# Mutating a nanobody against an RNase H type-1 domain-containing protein

Our target was an RNase H type-1 domain-containing protein, with this sequence: MKRVQLYTDGAARGNPGEAGIGILLYDENGATIDHYCEYIGTATNNVAEYRALVAGLRLAQKHQPCCVQVFMDSELLVKQMNGEYRVKNETLAEYFKTAKAMIPAFKEICFAHIPREKNSAADRLANKAIDEKIIL

Our starting binder was this nanobody, numbered sequentially along its chain: QVQLQESGGGLVQAGGSLRLSCAASGTDFSLKALGWYRQAPGKEREFVATITPDGITVYADSVKGRFTISRDNAKNTVYLQMNSLKPEDTAVYYCAVWNWSRLRKFYWGQGTQVTVSS

This is the structural model for those sequences.
């Protein structure tokens, strides 16, 4: 069974502010197998993080069948996706439901928090998308 | 007892269409996520589509734009409309139901064969 590592990051310059998302997908040996970034306009930090998660899961679906380990530097999103925190904000709840609906597509999926410095590659992609206004 | 029964499979020419149905007894679909999987000979069972109680749909990339999942709560039935069929869509198609809150306790149907000839 193929195992992939998914790193997602949402960056916003202000809360809300100009925002972008960065996604990296690695195989189990650490080799890059896919990536994505997108300028998403004005968003809050948490909206950017959730949009990155949804886009990341969509990218991982292209590599099915697979098991996915998801890494995020947002402890809030990790705890929400693991069922430890409720999602009370209506806007975030819609992204949460969308992400949760994608879970059955994978043989296995896990969500883990990582320090911000270990998510630098996804952060660079998110900021590149803002700087270059990448839409697609 | 939860029972799922698929129907609507058969032989179809490439480019053709089929509509699969899955009727349930022993459970109420209204608060459950429903889905379709498929298994080709010698391959692992793979995800095709899901629909949540809230109507959110998710598709495998290989079928997006060609297949449509829908549900009819009054008939306790889930459907898969399959258009623009390709030989690589040939498989046994299974419907499934998830316990959404626990994600693990779900039931499979017996399957229906879809064969797409070139």
């Amino acid at each position: 069974m193929k195992r992939v590592q998914l790193y997602t990051d949402g960056a916003a310059r202000g809360n809300p502010g100009e925002a972008g998302i960065g996604i990296l997908l690695y195989d189990e040996n650490g080799a890059t197998i896919d990536h994505y970034c997108e300028y998403i306009g004005t968003a809050t930090n948490n909206v950017a993080e959730y949009r990155a998660l949804v886009a990341g899961l969509r990218l991982a679906q292209k590599h099915q069948p697979c098991c996915v380990q998801v890494f995020m530097d947002s402890e809030l999103l990790v705890k929400q996706m693991n069922g430890e925190y409720r999602v009370k904000n209506e806007t975030l709840a819609e992204y949460f439901k969308t992400a949760k609906a994608m879970i059955p597509a994978f043989k296995e999926i896990c969500f883990a928090h990582i320090p911000r410095e270990k998510n630098s590659a996804a952060d660079r992609l998110a900021n590149k998308a803002i700087d270059e206004k990448i839409i697609l | 007892q939860v029972q799922l029964q698929e129907s609507g499979g058969g032989l179809v020419q490439a480019g053709g269409s089929l509509r699969l149905s899955c009727a349930a007894s022993g459970t109420d679909f209204s608060l459950k996520a429903l889905g379709w999987y498929r298994q080709a000979p010698g391959k692992e069972r793979e995800f095709v589509a899901t629909i949540t109680p809230d109507g959110i749909t998710v598709y495998a990339d290989s079928v997006k734009g060609r297949f449509t999942i829908s549900r009819d709560n009054a008939k306790n039935t889930v459907y898969l409309q399959m258009n623009s069929l390709k030989p690589e869509d040939t498989a046994v198609y299974y419907c499934a139901v998830w316990n959404w809150s626990r994600l693990r306790k779900f039931y499979w149907g017996q399957g229906t064969q879809v064969t797409v000839s070139s």

Every structure and binding outcome here came from computational prediction, and none was measured.

## 1. Positions 56 and 98

The nanobody variant with histidine in place of Ile56 and leucine in place of Trp98 lost a great deal of predicted affinity. Ile56, in CDR2, had rested against the target's helical residues Lys97 and Ala101, while Trp98, in CDR3, had covered the target's Pro104. The mutant could not be placed reliably on the target. Disturbing two nonpolar contacts was a plausible cause, but we could not divide the blame between them.

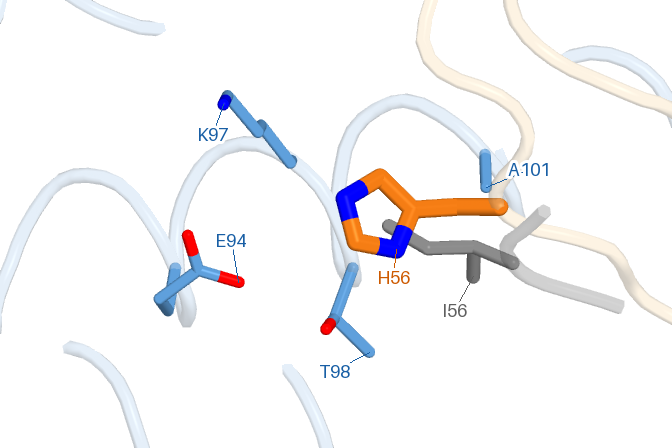
Histidine in place of Ile56 near target Glu94, Lys97, Thr98 and Ala101, with the old side chain gray, the new one orange and the target's residues blue. Only one of the repeated predictions is pictured each time, with dashes for its possible hydrogen bonds; the text follows the consensus of the predictions, so the two can differ.

## 2. Positions 52, 56, 58 and 98

With the binder carrying serine in place of Thr52, leucine in place of Ile56, aspartate in place of Val58 and tyrosine in place of Trp98, the modelled complex appeared far less stable than the current lead, still our starting design. All three original CDR2 residues had touched the target's Ala101, and Val58 had also reached its Met102. No trustworthy arrangement emerged. A charge on that nonpolar patch may have been costly, though it was not tested alone.

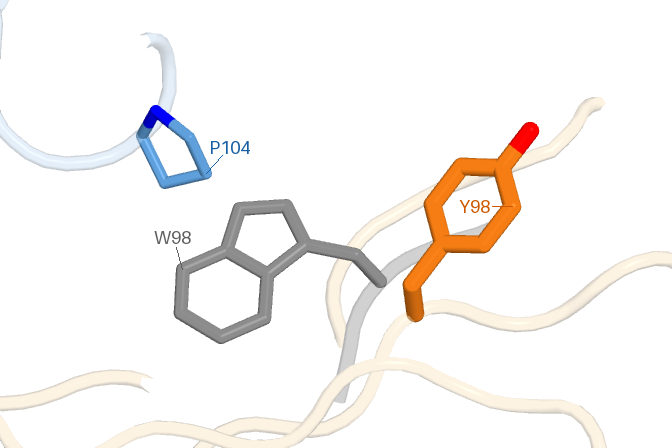
Tyrosine in place of Trp98 beside target Pro104, overlaid on the earlier design's pose.

## 3. Position 50

The binder bearing arginine in place of Thr50 underperformed the current lead by a wide predicted margin. This CDR2 threonine had only grazed the target's Ala101, yet the mutant had no dependable binding geometry. Probably a long, charged side chain did not fit so close to the helix. A light contact need not mean spare room.

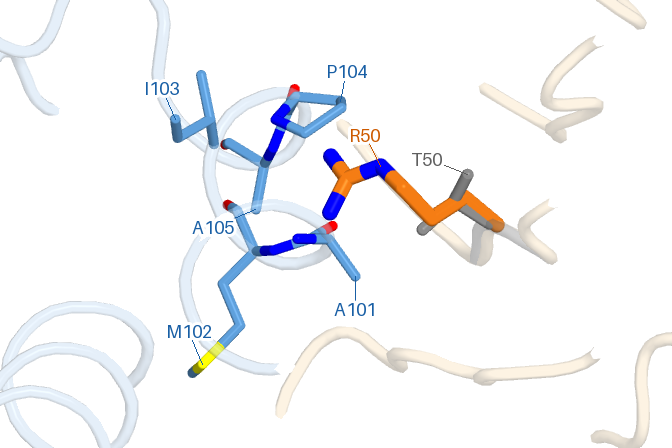
Arginine in place of Thr50, overlaid on the earlier pose near target residues Ala101 through Ala105.

## 4. Positions 52 and 54

The variant with serine in place of Thr52 and glutamate in place of Asp54 gained predicted affinity and became the current lead. Serine only brushed the target's Ala101, where threonine had packed, and glutamate lay against the target's Lys97, where aspartate had formed a salt bridge. Elsewhere, binder Trp100 picked up target Ile103, while framework Phe47 let go of target Pro104.

You would hardly have guessed a gain from the local contacts. The interface may have settled a little differently, and neither mutation could claim the credit alone.

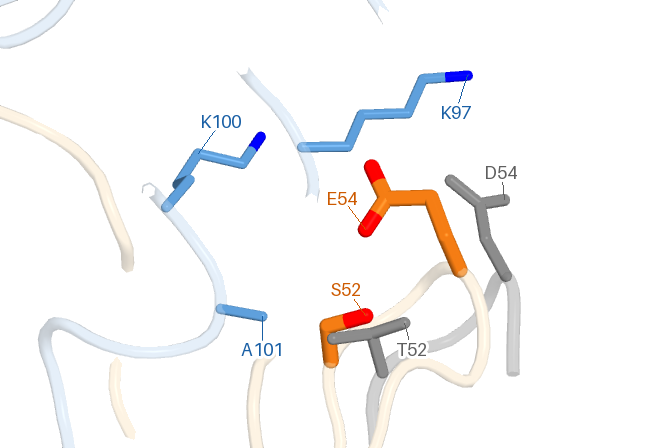
Glutamate in place of Asp54 and serine in place of Thr52, with target Lys97, Lys100 and Ala101.

## 5. Position 54

With threonine in place of the binder's Glu54, the computed complex looked much less stable than the current lead. Glutamate had run alongside the target's Lys97, and without it the nanobody found no convincing placement. Threonine, short and neutral, presumably lacked the attraction that either acid could offer a lysine.

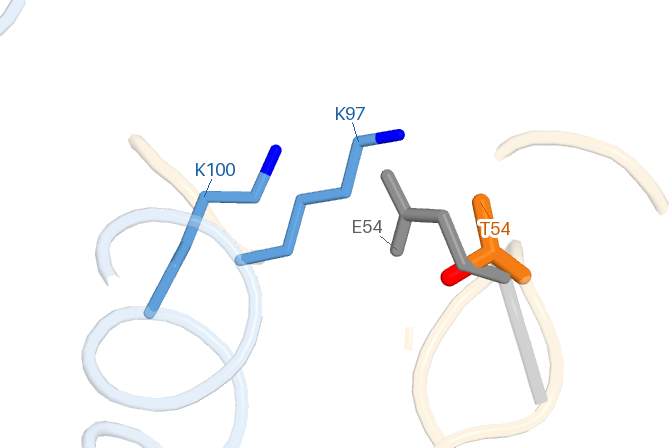
Threonine in place of Glu54, superimposed on the earlier pose near target Lys97 and Lys100.

## 6. Positions 31, 54, 56 and 98

The binder bearing arginine in place of Leu31, aspartate in place of both Glu54 and Ile56, and phenylalanine in place of Trp98 was predicted to fall far short of the current lead. Leu31, in CDR1, had made no lasting contact, whereas Glu54 and Ile56 had shared target Lys97, and Trp98 had met target Ile103 and Pro104. The new contacts were too uncertain to read. One suspect among the four was Asp56, which put a charge where isoleucine had covered target Ala101.

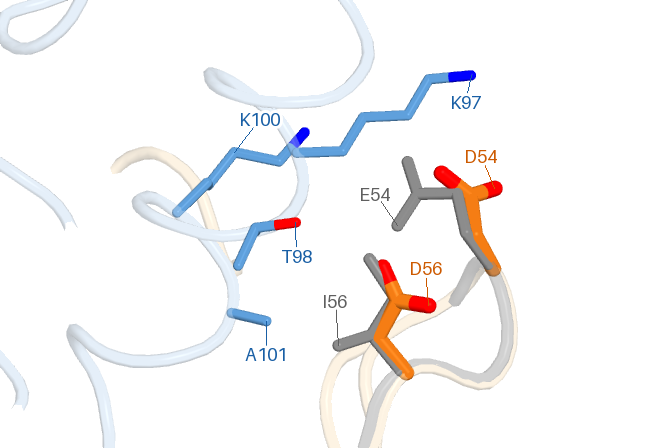
Aspartate in place of both Ile56 and Glu54, overlaid on the earlier pose with target Lys97, Thr98, Lys100 and Ala101.

## 7. Position 52

The variant with alanine in place of Ser52 lost predicted affinity. Alanine actually sat more snugly against the target's Ala101 than serine had, so the contacts did not explain the loss. Perhaps the serine hydroxyl helped to shape or solvate CDR2.

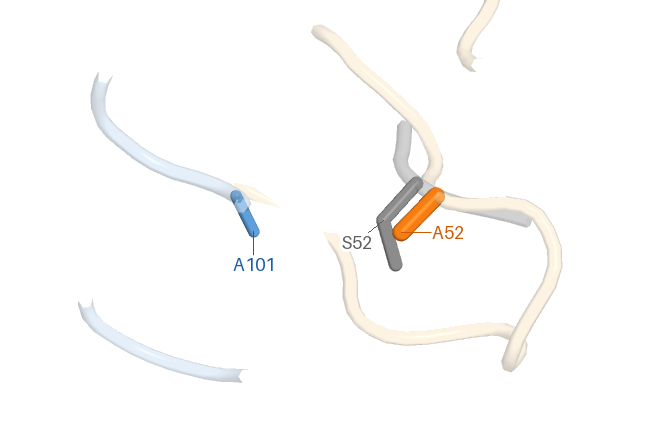
Alanine in place of Ser52, next to target Ala101.

## 8. Positions 52, 56, 98 and 104

With the binder carrying aspartate in place of Ser52, lysine in place of Ile56, and tyrosine in place of both Trp98 and Arg104, the predicted complex appeared far less stable than the current lead. Arg104, in CDR3, had hydrogen-bonded to the backbone of Ile109, in a target strand. That bond was put at risk, and two charges arrived at positions facing target Ala101. Either could have hurt, but the mutant's placement was too doubtful to tell us.

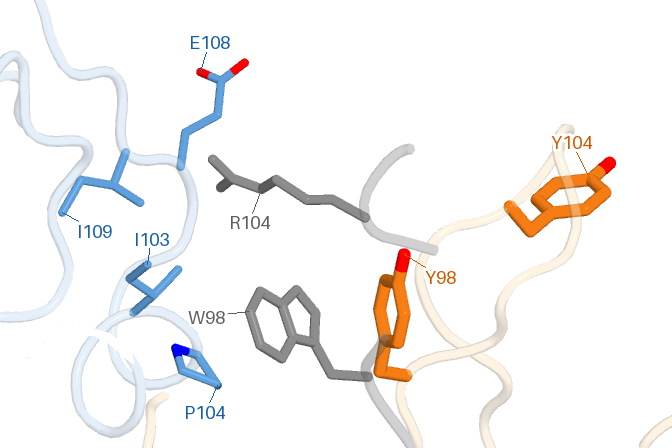
Tyrosine in place of both Arg104 and Trp98, laid over the earlier pose with target Ile103, Pro104, Glu108 and Ile109.

## 9. Position 98

The binder bearing phenylalanine in place of Trp98 outperformed the current lead in the predictions, and Phe98 was carried forward with Ser52 and Glu54. Both rings lay against the target's Ile103 and Pro104. Aromatic faces pair well with proline, and the smaller ring may simply have fitted more comfortably. Notice that this same mutation had been in mutant 6, where its companions hid any benefit.

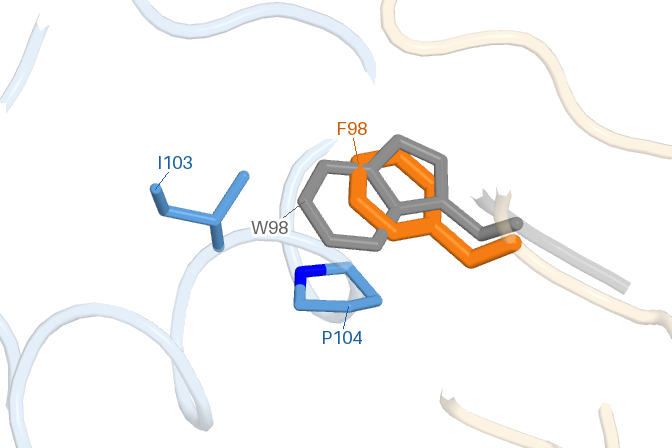
Phenylalanine in place of Trp98, with target Ile103 and Pro104.

## 10. Positions 54, 58, 98 and 106

The variant with tyrosine in place of Glu54, aspartate in place of Val58, leucine in place of Phe98 and tyrosine in place of Phe106 suffered a large drop in predicted affinity. Glu54 had met target Lys97, Val58 had covered target Ala101 and Met102, and both CDR3 phenylalanines had leaned on target Pro104. No credible bound structure remained. With contacts altered all along the helix, we could not single out a cause.

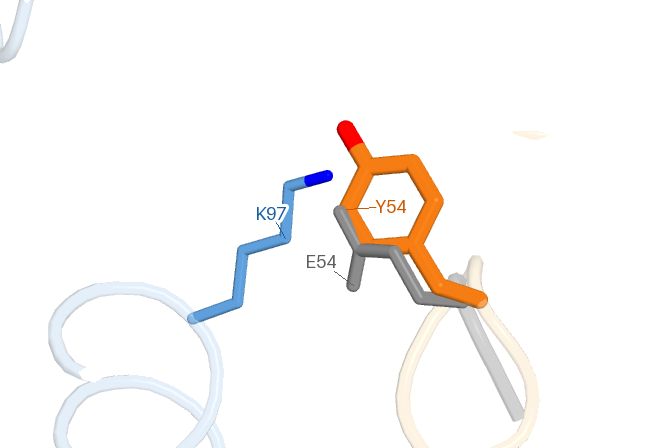
Tyrosine in place of Glu54, superimposed on the earlier pose beside target Lys97.

## 11. Position 101

With glycine in place of the binder's Ser101, the modelled complex appeared about as stable as the current lead. Neither residue at this CDR3 position kept in touch with the target, which suggested that the side chain mattered little here. The lead stayed as it was.

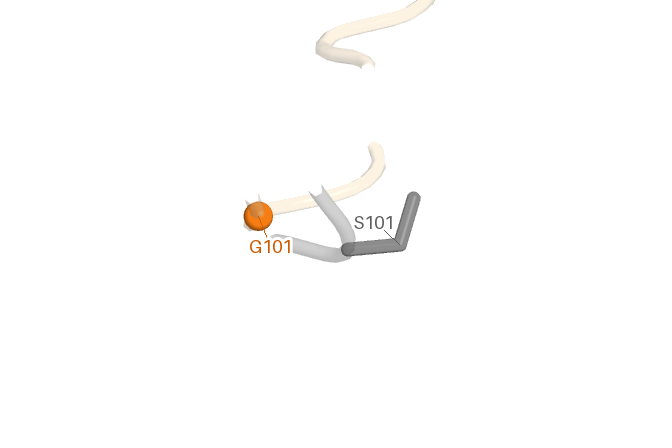
Glycine in place of Ser101, with no target residue near enough to draw.

## 12. Positions 33, 52, 98 and 101

The binder bearing serine in place of Ala33, threonine in place of Ser52, valine in place of Phe98 and glycine in place of Ser101 was computed to underperform the current lead severely. Ala33, in CDR1, had skimmed target Pro104, and Ser52 had skimmed target Ala101. Where the mutant sat was unclear. The glycine had been harmless alone, so suspicion fell on the others, particularly valine, which offered target Ile103 and Pro104 no aromatic ring.

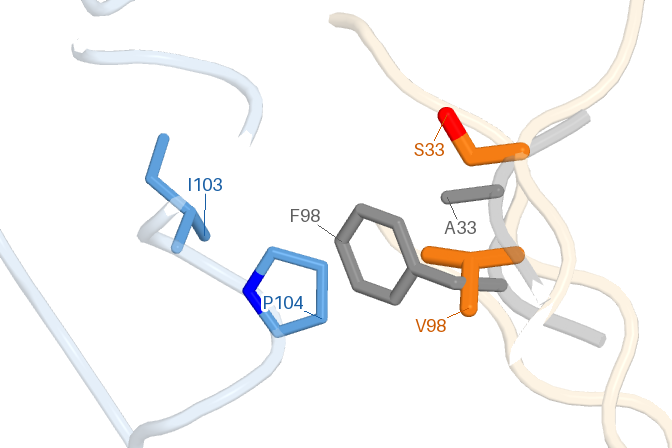
Valine in place of Phe98 and serine in place of Ala33, overlaid on the earlier pose with target Ile103 and Pro104.

## 13. Positions 58, 59, 100 and 106

The variant with isoleucine in place of Val58, alanine in place of Tyr59, isoleucine in place of Trp100 and tyrosine in place of Phe106 lost predicted affinity heavily. Ile58 kept valine's contacts with target Ala101 and Met102. Ile100 kept tryptophan's contact with target Lys100 and added the neighbouring Ile103 and Pro104.

However, binder position 59 gave up its backbone hydrogen bond to target Gln61, Tyr106 scarcely reached target Pro104, and Phe98 lost target Ile103. One reading was that Ile100 intruded on the aromatic residues' patch, though no mutation was isolated.

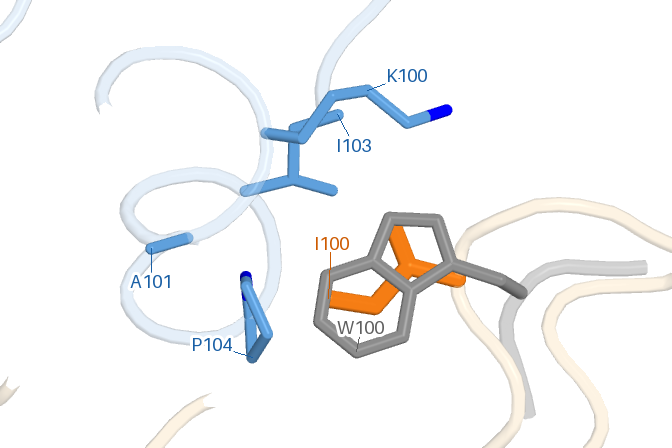
Isoleucine in place of Trp100, with target Lys100, Ala101, Ile103 and Pro104.

## 14. Positions 28, 99, 101 and 103

With the binder carrying threonine in place of Asp28, glutamate in place of Asn99, glycine in place of Ser101 and lysine in place of Leu103, the predicted complex appeared more stable than the current lead, and all four mutations were kept. None of these positions, one in CDR1 and three in CDR3, had held a steady contact, and afterwards only Gly101 brushed the target, at Asn82.

The interesting change was next door, where binder Trp100 gained contacts with target Gly83 and Phe96. The mutations may together have reshaped CDR3 and seated that ring better, since glycine alone had brought no gain.

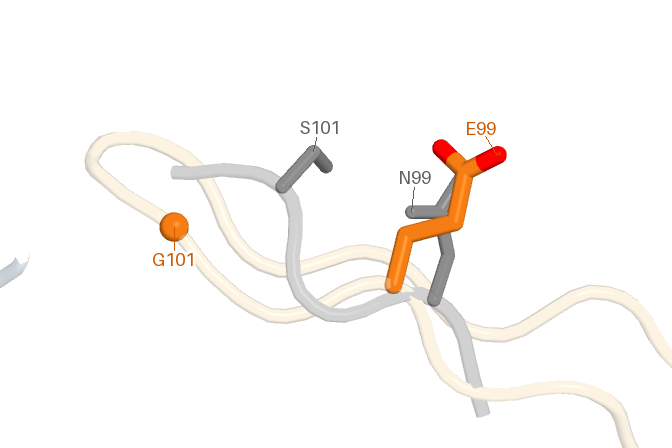
Glycine in place of Ser101 and glutamate in place of Asn99, with no target residue close enough to show.

## 15. Position 52

The binder bearing methionine in place of Ser52 fell far behind the current lead in predicted binding. Where serine had grazed target Ala101, methionine pressed on both that residue and the adjacent Lys100. Binder Arg104 even gained hydrogen bonds to the target backbone at Ile103, Phe106 and Lys107. But binder Phe98 lost target Ile103, and binder Trp100 lost target Gly83 and Phe96. The extra bulk probably shifted the nanobody, sacrificing aromatic packing worth more than the new bonds.

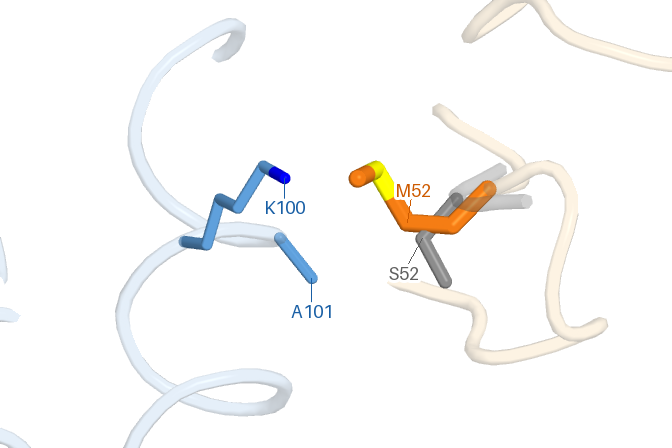
Methionine in place of Ser52, with target Lys100 and Ala101.

## 16. Position 55

The variant with arginine in place of Gly55 roughly kept its predicted affinity, and the lead was unchanged. Although this CDR2 position lay between two contacting residues, neither glycine nor arginine engaged the target consistently. The new side chain presumably pointed into solvent.

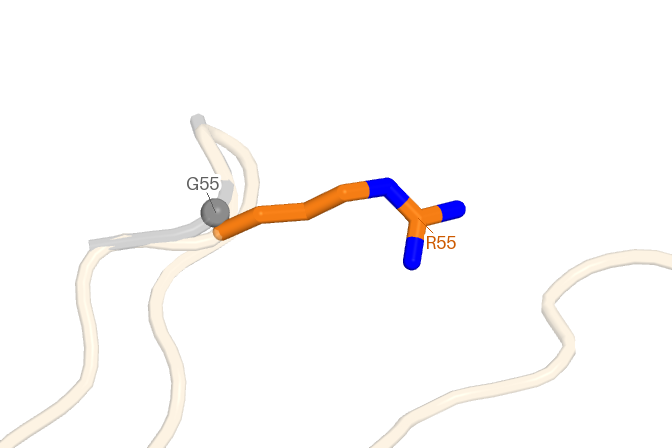
Arginine in place of Gly55, with no target residue within drawing range.

## What the predictions favored

The best design overall was mutant 14, with a confidently modelled interface and far better predicted binding than the start. It carried Thr28, Ser52, Glu54, Phe98, Glu99, Gly101 and Lys103.

Here was its sequence: QVQLQESGGGLVQAGGSLRLSCAASGTTFSLKALGWYRQAPGKEREFVATISPEGITVYADSVKGRFTISRDNAKNTVYLQMNSLKPEDTAVYYCAVFEWGRKRKFYWGQGTQVTVSS

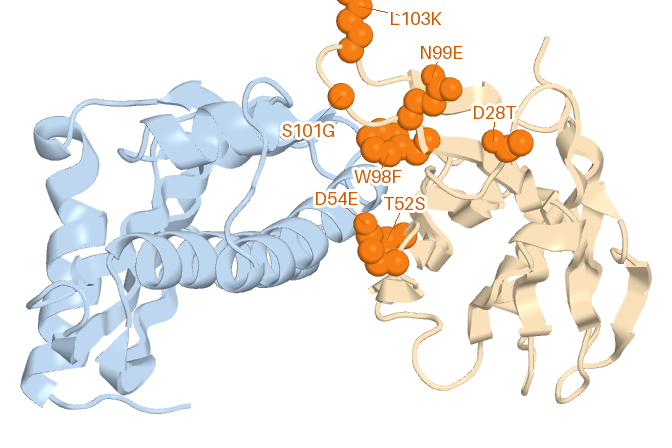
The whole final complex, with the target pale blue, the binder pale orange and the side chains that differ from the start as orange spheres.

So what did this target want? The predictions favored mostly nonpolar cover for its helical stretch from Lys97 to Ala105. In CDR2, that meant hydrophobic Ile56 and Val58 around target Ala101, an acid at 54 beside target Lys97, and small polar residues at 50 and 52.

In CDR3, they favored aromatic rings: Phe98 on target Ile103 and Pro104, Phe106 on the same proline, and Trp100 against target Met81, Gly83, Phe96 and Lys100. Binder Arg104 and framework Tyr37 supplied hydrogen bonds to the target backbone at Ile109 and Pro104, respectively, while framework Phe47 covered target Ala105.

The clearest things to avoid in the binder, each tested alone, were arginine at 50, alanine or methionine at 52, and threonine at 54. Charges at 56 or 58 and aliphatic residues at 98 or 100 also fared poorly, though only ever in combination with other mutations. Added contacts did not by themselves improve predicted binding, least of all when the aromatic residues of CDR3 lost theirs.